The target is a lipocalin-like domain-containing protein from Capnocytophaga canimorsus.

Target sequence: MNKLTVFIFVLLLGCQKLPSVQKTDLLGVWQLEAIRVGGKAINLSGKPMDLGNCLSQATLTFKENNVKITAYPTAYDCEDSEVIENELPYEIKKNEIILAGKKVHKIIKGKLVMETQRDGLTYLTIYKKVSS

Starting nanobody, numbered sequentially along its chain: QVQLVESGGGLVQAGGSLRLSCAASRSTFSKYTMGWYRQAPGKQRELVADISTSGSTNYADSVKGRFTIARDNAKNTAYLQMNSLKPEDTAVYYCNAEFVGISLAELWGQGTQVTVSS

The predicted pose of the binder on its target:
Amino acid sequence: MNKLTVFIFVLLLGCQKLPSVQKTDLLGVWQLEAIRVGGKAINLSGKPMDLGNCLSQATLTFKENNVKITAYPTAYDCEDSEVIENELPYEIKKNEIILAGKKVHKIIKGKLVMETQRDGLTYLTIYKKVSS
Amino acid sequence: QVQLVESGGGLVQAGGSLRLSCAASRSTFSKYTMGWYRQAPGKQRELVADISTSGSTNYADSVKGRFTIARDNAKNTAYLQMNSLKPEDTAVYYCNAEFVGISLAELWGQGTQVTVSS
């Protein structure tokens, strides 16, 4: 079990109290860094040699009142990819960032993190901040 | 660009049935969780049913036993069979396609009106 897996596992047990989210820490661009399903990382490389996975190019861009997503879920290379672009409101409630009234995110040690349950599996989605 | 087109809405008497269809314009349909949401005037949009890429289904309690969601990946189409309709089911029904695990990586149709008269 690597350090990232151990770190995420500890946080899932709920032993850590999270501080309130400040809008100034949220504003900017966040890039998809990892998706873990049942504790296993999904390959997110968008390198040319990994032509089947443009997921690593997905971003969340937080603005004053809205968040924009850009994602490329289906292309071998990102130039000819089907593009999903959405811009929807968000809300900050204490340590939670709620996108479009339903997708709860938290900031955990500088990463933007979402947990989703589907088909008995836990999806853990992790974004890193790449600009303010 | 992937587009979702709903059809099959309309006016029906209480106790009747309707079948909604949601056709996707691209072959990537099989990679999405497909869902139906509804919104009545003055109310928030709510999940009615969804179906995962593996075929696992979820239903709102208010529709369990009356509605059935299905998908046909060969036709890039999701279906909502609505039986035993009630006036309370009156709403605009929206198709949704979501790439699980990516925030807001989803597509919405324009909606189709379902009206159930008593």

Every structure and effect described here comes from computational prediction of the interface, and none has been measured.

Q: What does V100Y/S103P, in the binder's CDR3 loop, do to complex formation?

A: Complex formation is predicted to be disfavoured. In the starting binder, Val100 rests against target Tyr123, while Ser103 touches target Leu60 and hydrogen-bonds to His105 and Tyr127. Proline cannot donate those bonds, but the variant has no reliable modelled placement, so neither swap can be singled out. The starting design remains the incumbent, the best so far.

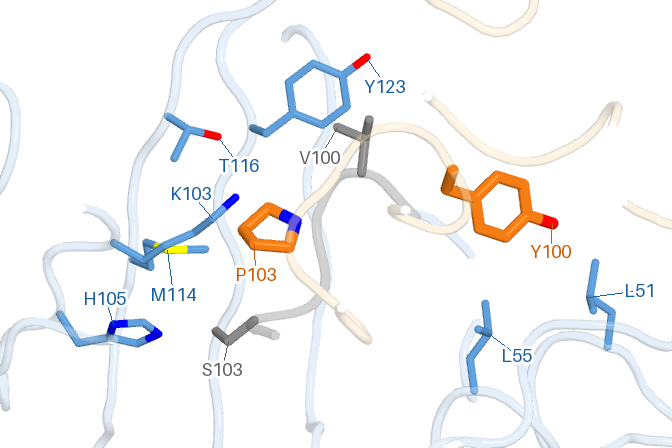
V100Y/S103P near target Tyr123, His105 and Met114, with old side chains gray, new ones orange and target residues blue. Throughout, dashed lines are the polar contacts of just the one model drawn; the description keeps to bonds found in a majority of the models.

Q: Is binding preserved in the S54R/S103F variant?

A: No, predicted binding is greatly reduced. Binder Ser54, in CDR2, hydrogen-bonds to target Asp119, and binder Ser103 to target His105 and Tyr127. Both small hydroxyl side chains give way to bulky ones. Crowding is a plausible cause, though the complex is too uncertain to show it.

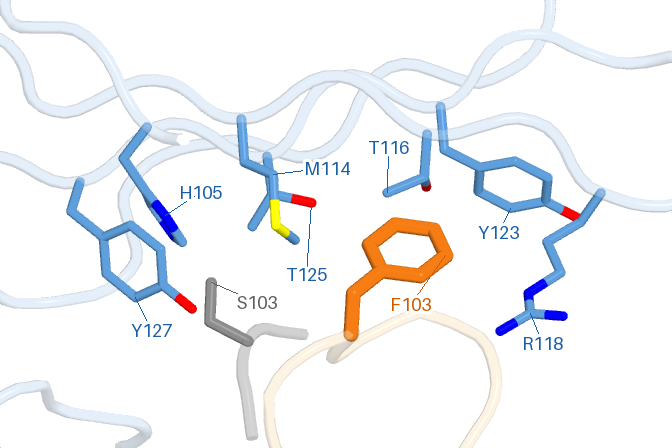
S103F among target His105, Met114, Thr125 and Tyr127.

Q: Judge the R26N/D50P variant: does binding drop?

A: Yes, it is predicted to drop sharply. Binder Arg26, in CDR1, only grazes target Glu82, whereas Asp50, in CDR2, forms a salt bridge with target Arg118. Proline removes that negative charge and may distort the binder's strand. No dependable arrangement emerges to separate the two swaps.

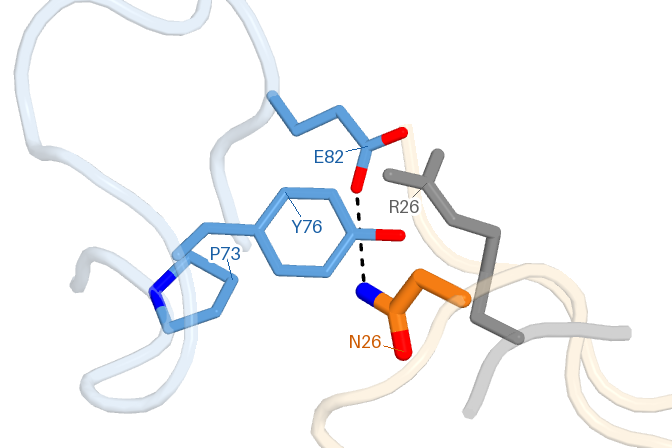
R26N beside target Pro73, Tyr76 and Glu82.

Q: Does K31G/L104P reduce the binder's affinity?

A: Yes, it cuts predicted affinity severely. Lys31, in CDR1, has no lasting target contact. Leu104, in CDR3, nestles against target Ile69, Leu88 and Leu99 and makes a backbone hydrogen bond to Asn86. Glycine loosens a backbone and proline restricts it, so either loop could change shape, but the variant cannot be placed with confidence.

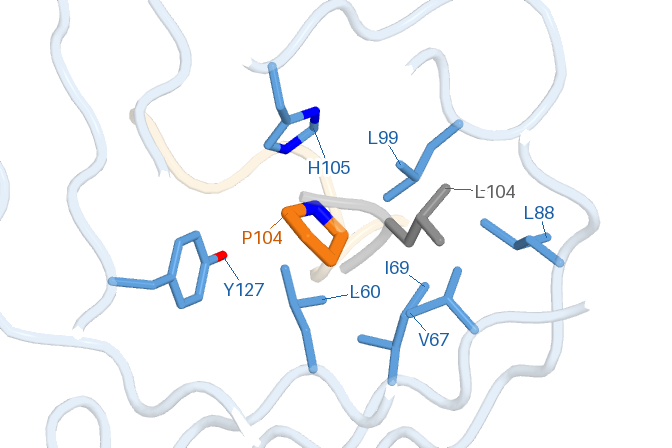
L104P beside target Ile69, Leu88 and Leu99.

Q: Frankly, is S52G/S56Q bad news for binding?

A: No, the prediction is neutral news. Both CDR2 serines hydrogen-bond to target Asp119. Afterwards, binder Gly52 merely brushes the target, while Gln56 leans on Asp119 and keeps the backbone bond to target Arg118. New packing, of binder Thr28 on target Glu82 and binder Val100 on Arg118, may compensate. The two bonds to Asp119 seem dispensable, but the incumbent stays.

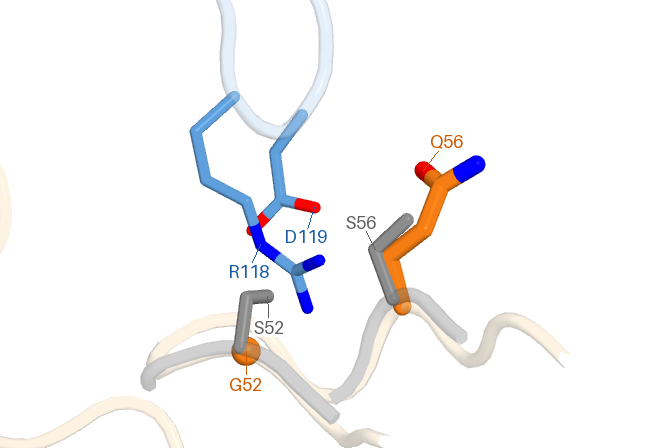
S52G/S56Q next to target Arg118 and Asp119.

Q: If we make T33S/I51P, do we lose affinity?

A: Yes, predicted affinity falls. Thr33 in CDR1 and Ile51 in CDR2 scarcely reach target Arg118, so their contacts explain little, and the variant's position is unresolved. One possibility is that proline disturbs the strand supporting CDR2.

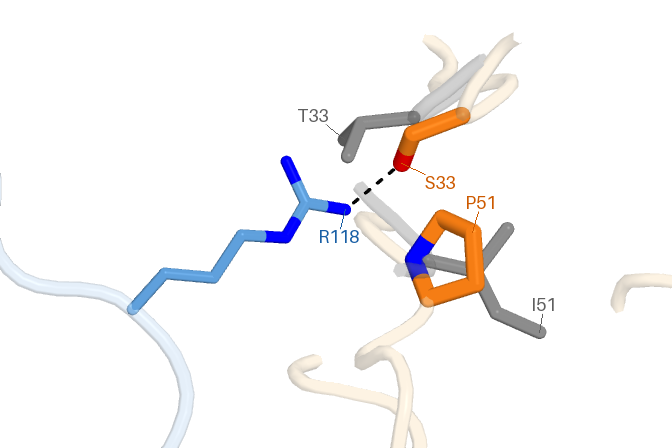
T33S/I51P near target Arg118.

Q: How does K31S/G101L affect complex formation?

A: Complex formation is predicted to be favoured. Binder position 31 has no stable contact before or after. In CDR3, Gly101's backbone bond to target Thr125 gives way to Leu101 packing against Leu55, in a target helix. Burying hydrophobic surface is a likely benefit, although the swaps are not tested apart.

Other contacts shift too. Binder Glu98 moves its salt bridge from target Lys103 to Arg118, which loses binder Asp50 and gains a backbone bond from binder Val100. Binder Ala105 meets target Ile84, and binder Ser56 loses its bond to target Asp119. Both swaps carry forward in the new incumbent.

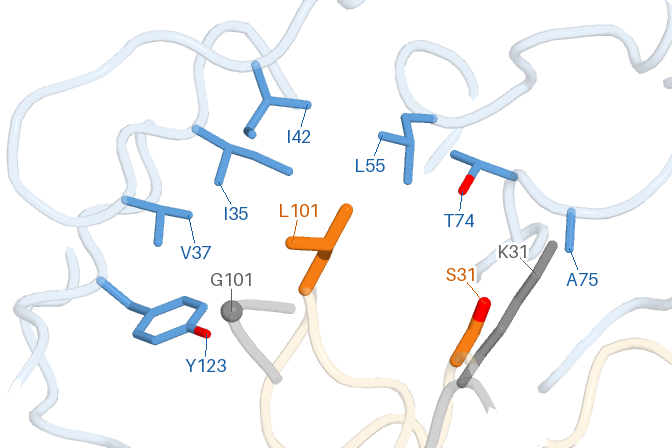
K31S/G101L with target Ile35, Leu55, Thr74 and Tyr123.

Q: Is binding preserved when L104P is made alone?

A: No, modelled binding is reduced. In this incumbent, binder Leu104 contacts target Leu88, Leu99 and Lys103. Pro104 keeps Leu99 and the backbone bond to target Asn86, but trades the other two for Ile69. Binder Glu98 and Val100 let go of target Arg118, while Glu98 and binder Ser103 bond to target Lys103. With these loop neighbours, proline apparently fits less well than leucine.

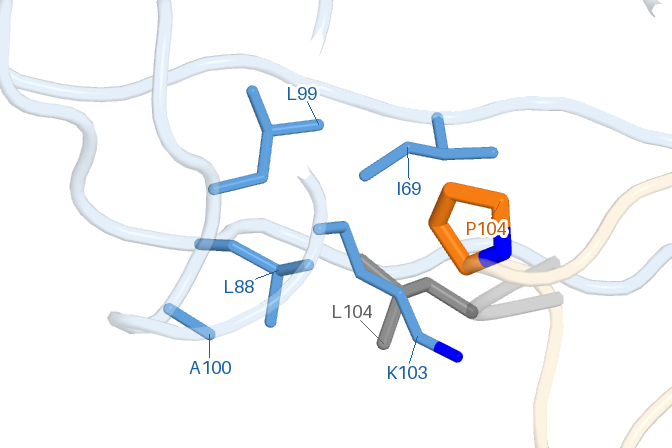
L104P among target Ile69, Leu88, Leu99 and Lys103.

Q: Judge the Y32V variant: does binding drop?

A: Yes, computed binding drops. Tyr32, in CDR1, lies against target Pro73 and Ile84, whereas the shorter valine holds no steady contact. Binder Phe99 picks up Ile84, but among other shifts binder Leu101 loses target Leu55. The aromatic ring probably supplies reach and a broad packing face that valine lacks.

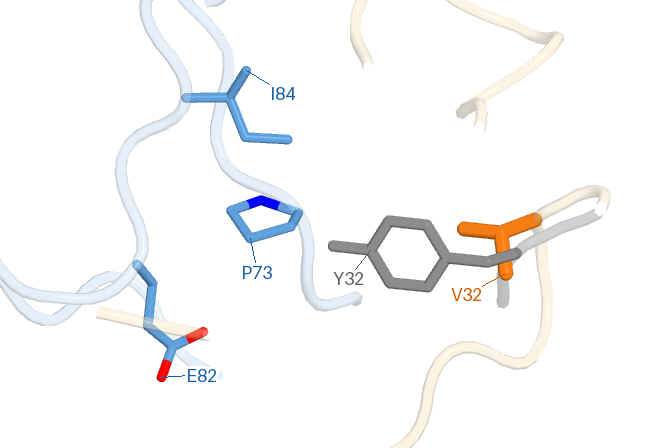
Y32V facing target Pro73, Glu82 and Ile84.

Q: Does V100P/L104P reduce affinity for the target?

A: Yes, the expected reduction is large. Binder Val100 makes a backbone bond to target Arg118, while Pro100 only skims target Tyr123. Binder Pro104 touches target Leu60, Ile69, Leu99, Lys103 and His105, yet lacks the backbone bond to Asn86. Binder Leu101 also leaves target Leu55. These two prolines may hold CDR3 in an unsuitable shape.

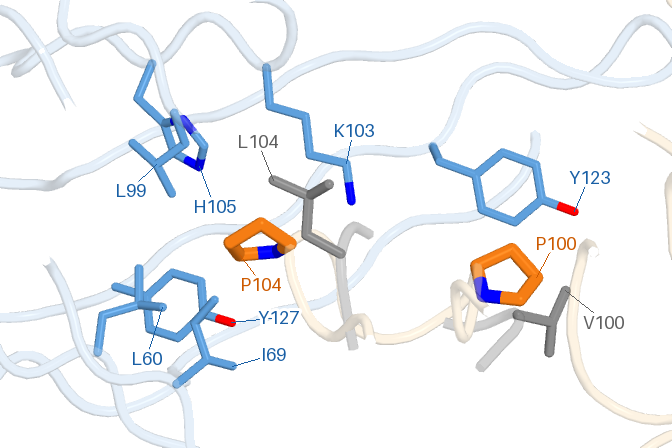
V100P/L104P with target Ile69, Leu99, His105 and Tyr123.

Q: Honestly, is S31W/L104Y bad news for binding?

A: Yes, binding is predicted to suffer. Binder Trp31 reaches target Leu51, where serine had no partner. Binder Tyr104 keeps leucine's contacts, adds target Ile69 and Ala100, and hydrogen-bonds to the backbone of target Leu99. These gains do not explain the result. Binder Leu101 does lose target Leu55, so accommodating the large rings may cost a better fit elsewhere.

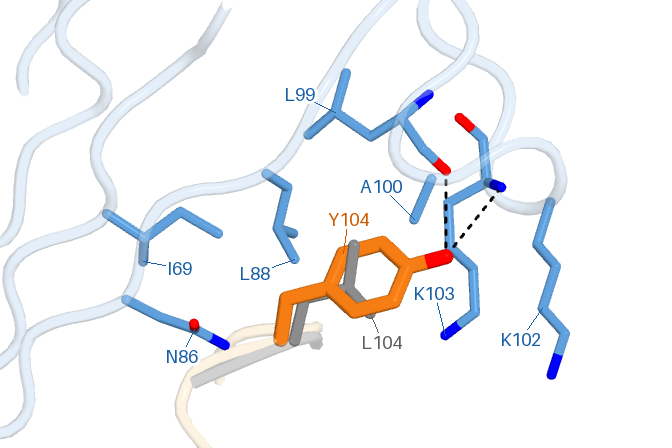
L104Y among target Ile69, Asn86, Leu88, Leu99 and Ala100.

Q: If we make S103P/L104P, do we lose affinity?

A: No, we gain predicted affinity. Binder Ser103 touches target Met114, and Pro103 adds target Lys103. Binder Pro104 gives up target Leu88 but gains Ile69 and Met114, keeping Leu99, Lys103 and the backbone bond to Asn86. Binder Glu98 bridges to target Lys103 and binder Phe99 reaches target Ile84, while the bond from binder Val100 to target Arg118 disappears.

L104P alone hurt this same incumbent, so adding S103P turns the outcome around. The adjacent rings may stiffen the loop in a shape that suits this largely hydrophobic patch. Both prolines join the incumbent.

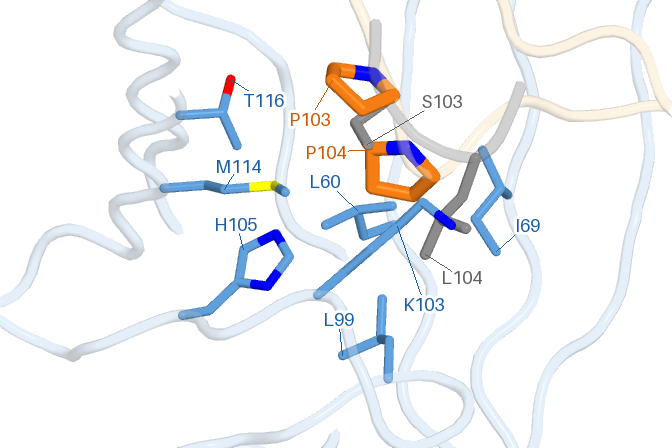
S103P/L104P against target Ile69, Leu99, Lys103 and Met114.

Q: What outcome would you expect from F99V/E106L?

A: Complex formation is predicted to be strongly disfavoured. In CDR3, Phe99 spans target Leu55, Pro73 and Ile84, and Glu106 forms a salt bridge with target Lys103. The variant removes both the ring and the charge, and finds no convincing docked position. Either loss could be responsible.

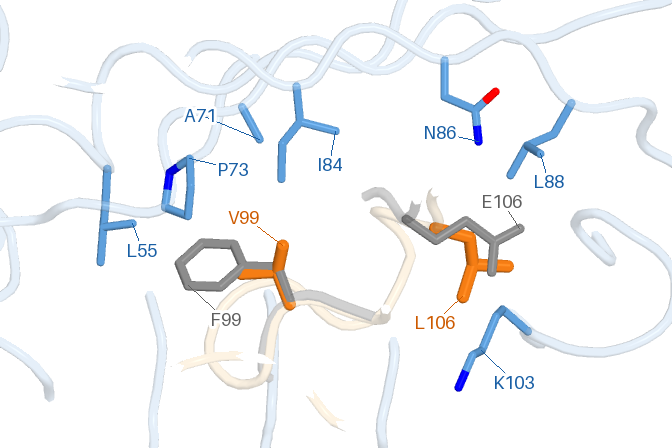
F99V/E106L with target Leu55, Pro73, Ile84 and Lys103.

Q: Is binding preserved in the L107V variant?

A: Yes, it is essentially preserved in the prediction. At the end of CDR3, leucine and valine both rest on target Ile84, and binder Gln1 gains a hydrogen bond to the backbone of target Glu85. A smaller hydrophobic side chain seems sufficient, but with no clear gain the incumbent keeps Leu107.

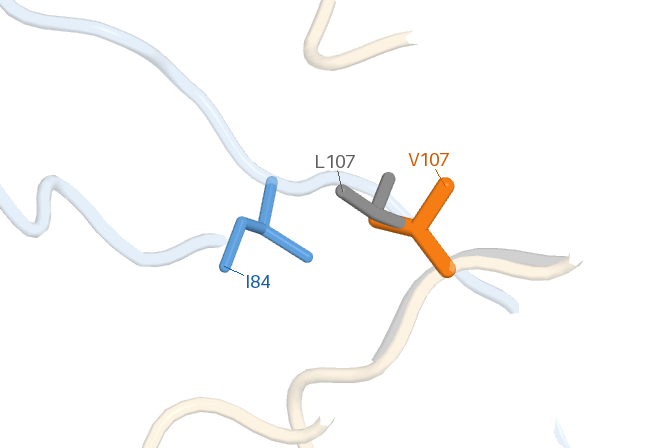
L107V beside target Ile84.

Q: Judge the E106W variant: does binding drop?

A: Yes, modelled binding drops. Binder Trp106 lies against target Leu88, Ala100 and Lys102 and makes a backbone bond to Asn86, but Glu106's salt bridge to target Lys103 is gone. Beside this lysine, a complementary charge appears to be worth more than extra packing.

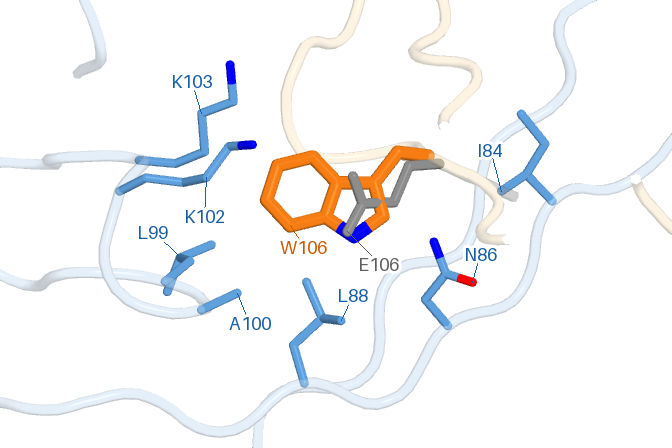
E106W near target Asn86, Leu88, Lys102 and Lys103.

Q: Does S52K/L101A reduce the binder's affinity?

A: Yes, predicted affinity falls steeply. In the incumbent, Ser52 hydrogen-bonds to target Asp119, and Leu101 contacts target Ile35. Alanine offers much less hydrophobic surface, while lysine might crowd CDR2 or be repelled by target Arg118. Without a trustworthy model of this complex, both remain guesses.

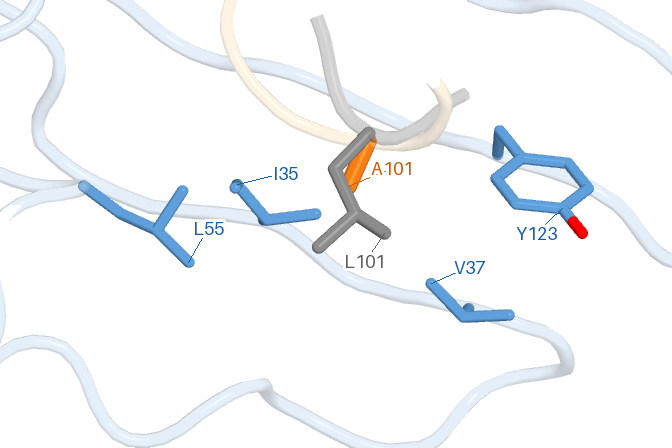
L101A laid onto the earlier design's pose, near target Ile35, Val37, Leu55 and Tyr123.

Q: Plainly put, is P103V bad news for binding?

A: Yes, predicted binding suffers badly. Binder Val103 touches target Lys103 and Met114 just as proline does, but its neighbours change. Binder Pro104 loses Met114 and its backbone bond to target Asn86, which binder Glu106 now engages, and binder Val100 leaves target Tyr123. This suggests that Pro103 matters mainly by shaping the loop.

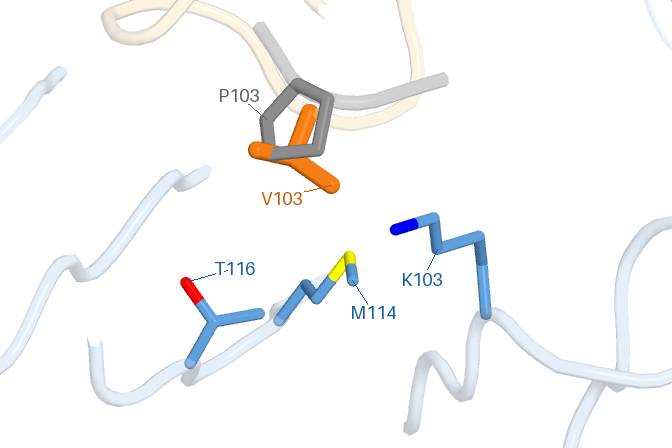
P103V beside target Lys103, Met114 and Thr116.

Q: If we make V100Y, do we lose affinity?

A: No, computed affinity rises. Binder Tyr100 contacts target Tyr123, as valine does, and its broader ring may fit that aromatic partner better, even though binder Phe99 loses target Ile84. The variant becomes the incumbent. V100Y/S103P hurt the starting design, so the value of these swaps seems to depend on the surrounding sequence.

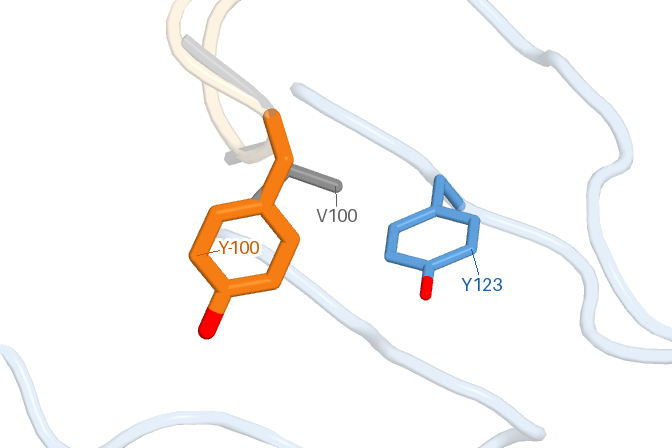
V100Y next to target Tyr123.

The best design overall carries K31S/V100Y/G101L/S103P/L104P. It is predicted to bind far better than the start, with a confidently modelled interface.

Final sequence: QVQLVESGGGLVQAGGSLRLSCAASRSTFSSYTMGWYRQAPGKQRELVADISTSGSTNYADSVKGRFTIARDNAKNTAYLQMNSLKPEDTAVYYCNAEFYLIPPAELWGQGTQVTVSS

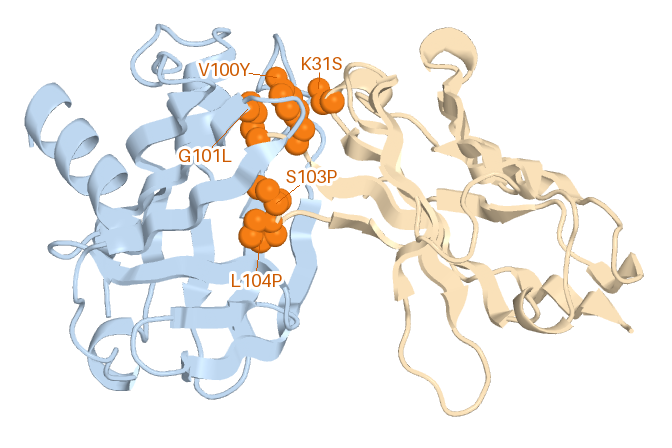
The whole final complex, with the target pale blue, the binder pale orange and side chains that differ from the start as orange spheres.

The predictions favour a binder whose CDR3 lays a shaped, hydrophobic surface across the target's strands. Binder Phe99 covers target Leu55 and Pro73, an aromatic Tyr100 meets target Tyr123, and an aliphatic Leu101 reaches target Ile35, Leu55 and Tyr123. Paired prolines at binder positions 103 and 104 fit against target Ile69, Leu99, Lys103 and Met114 while keeping the backbone bond to Asn86. At binder position 107, leucine or valine serves against target Ile84.

Around that core, they favour acidic side chains facing the target's basic ones: binder Glu98 and Glu106 at target Lys103, and binder Asp50 at target Arg118. Binder Tyr32 supplies a ring for target Ile84 and a hydrogen bond to Glu82. The CDR2 serines bond to target Asp119, though positions 52 and 56 tolerate some change.

The predictions discourage shrinking binder Tyr32 to valine, trading Glu106's charge for bulk, and using Pro104 without Pro103. Variants with proline at binder position 50, 51 or 100, or a smaller side chain at 99 or 101, also fare poorly, though each carries a second swap. Added bulk appears to pay only when the loop's fit and its charge pairing survive.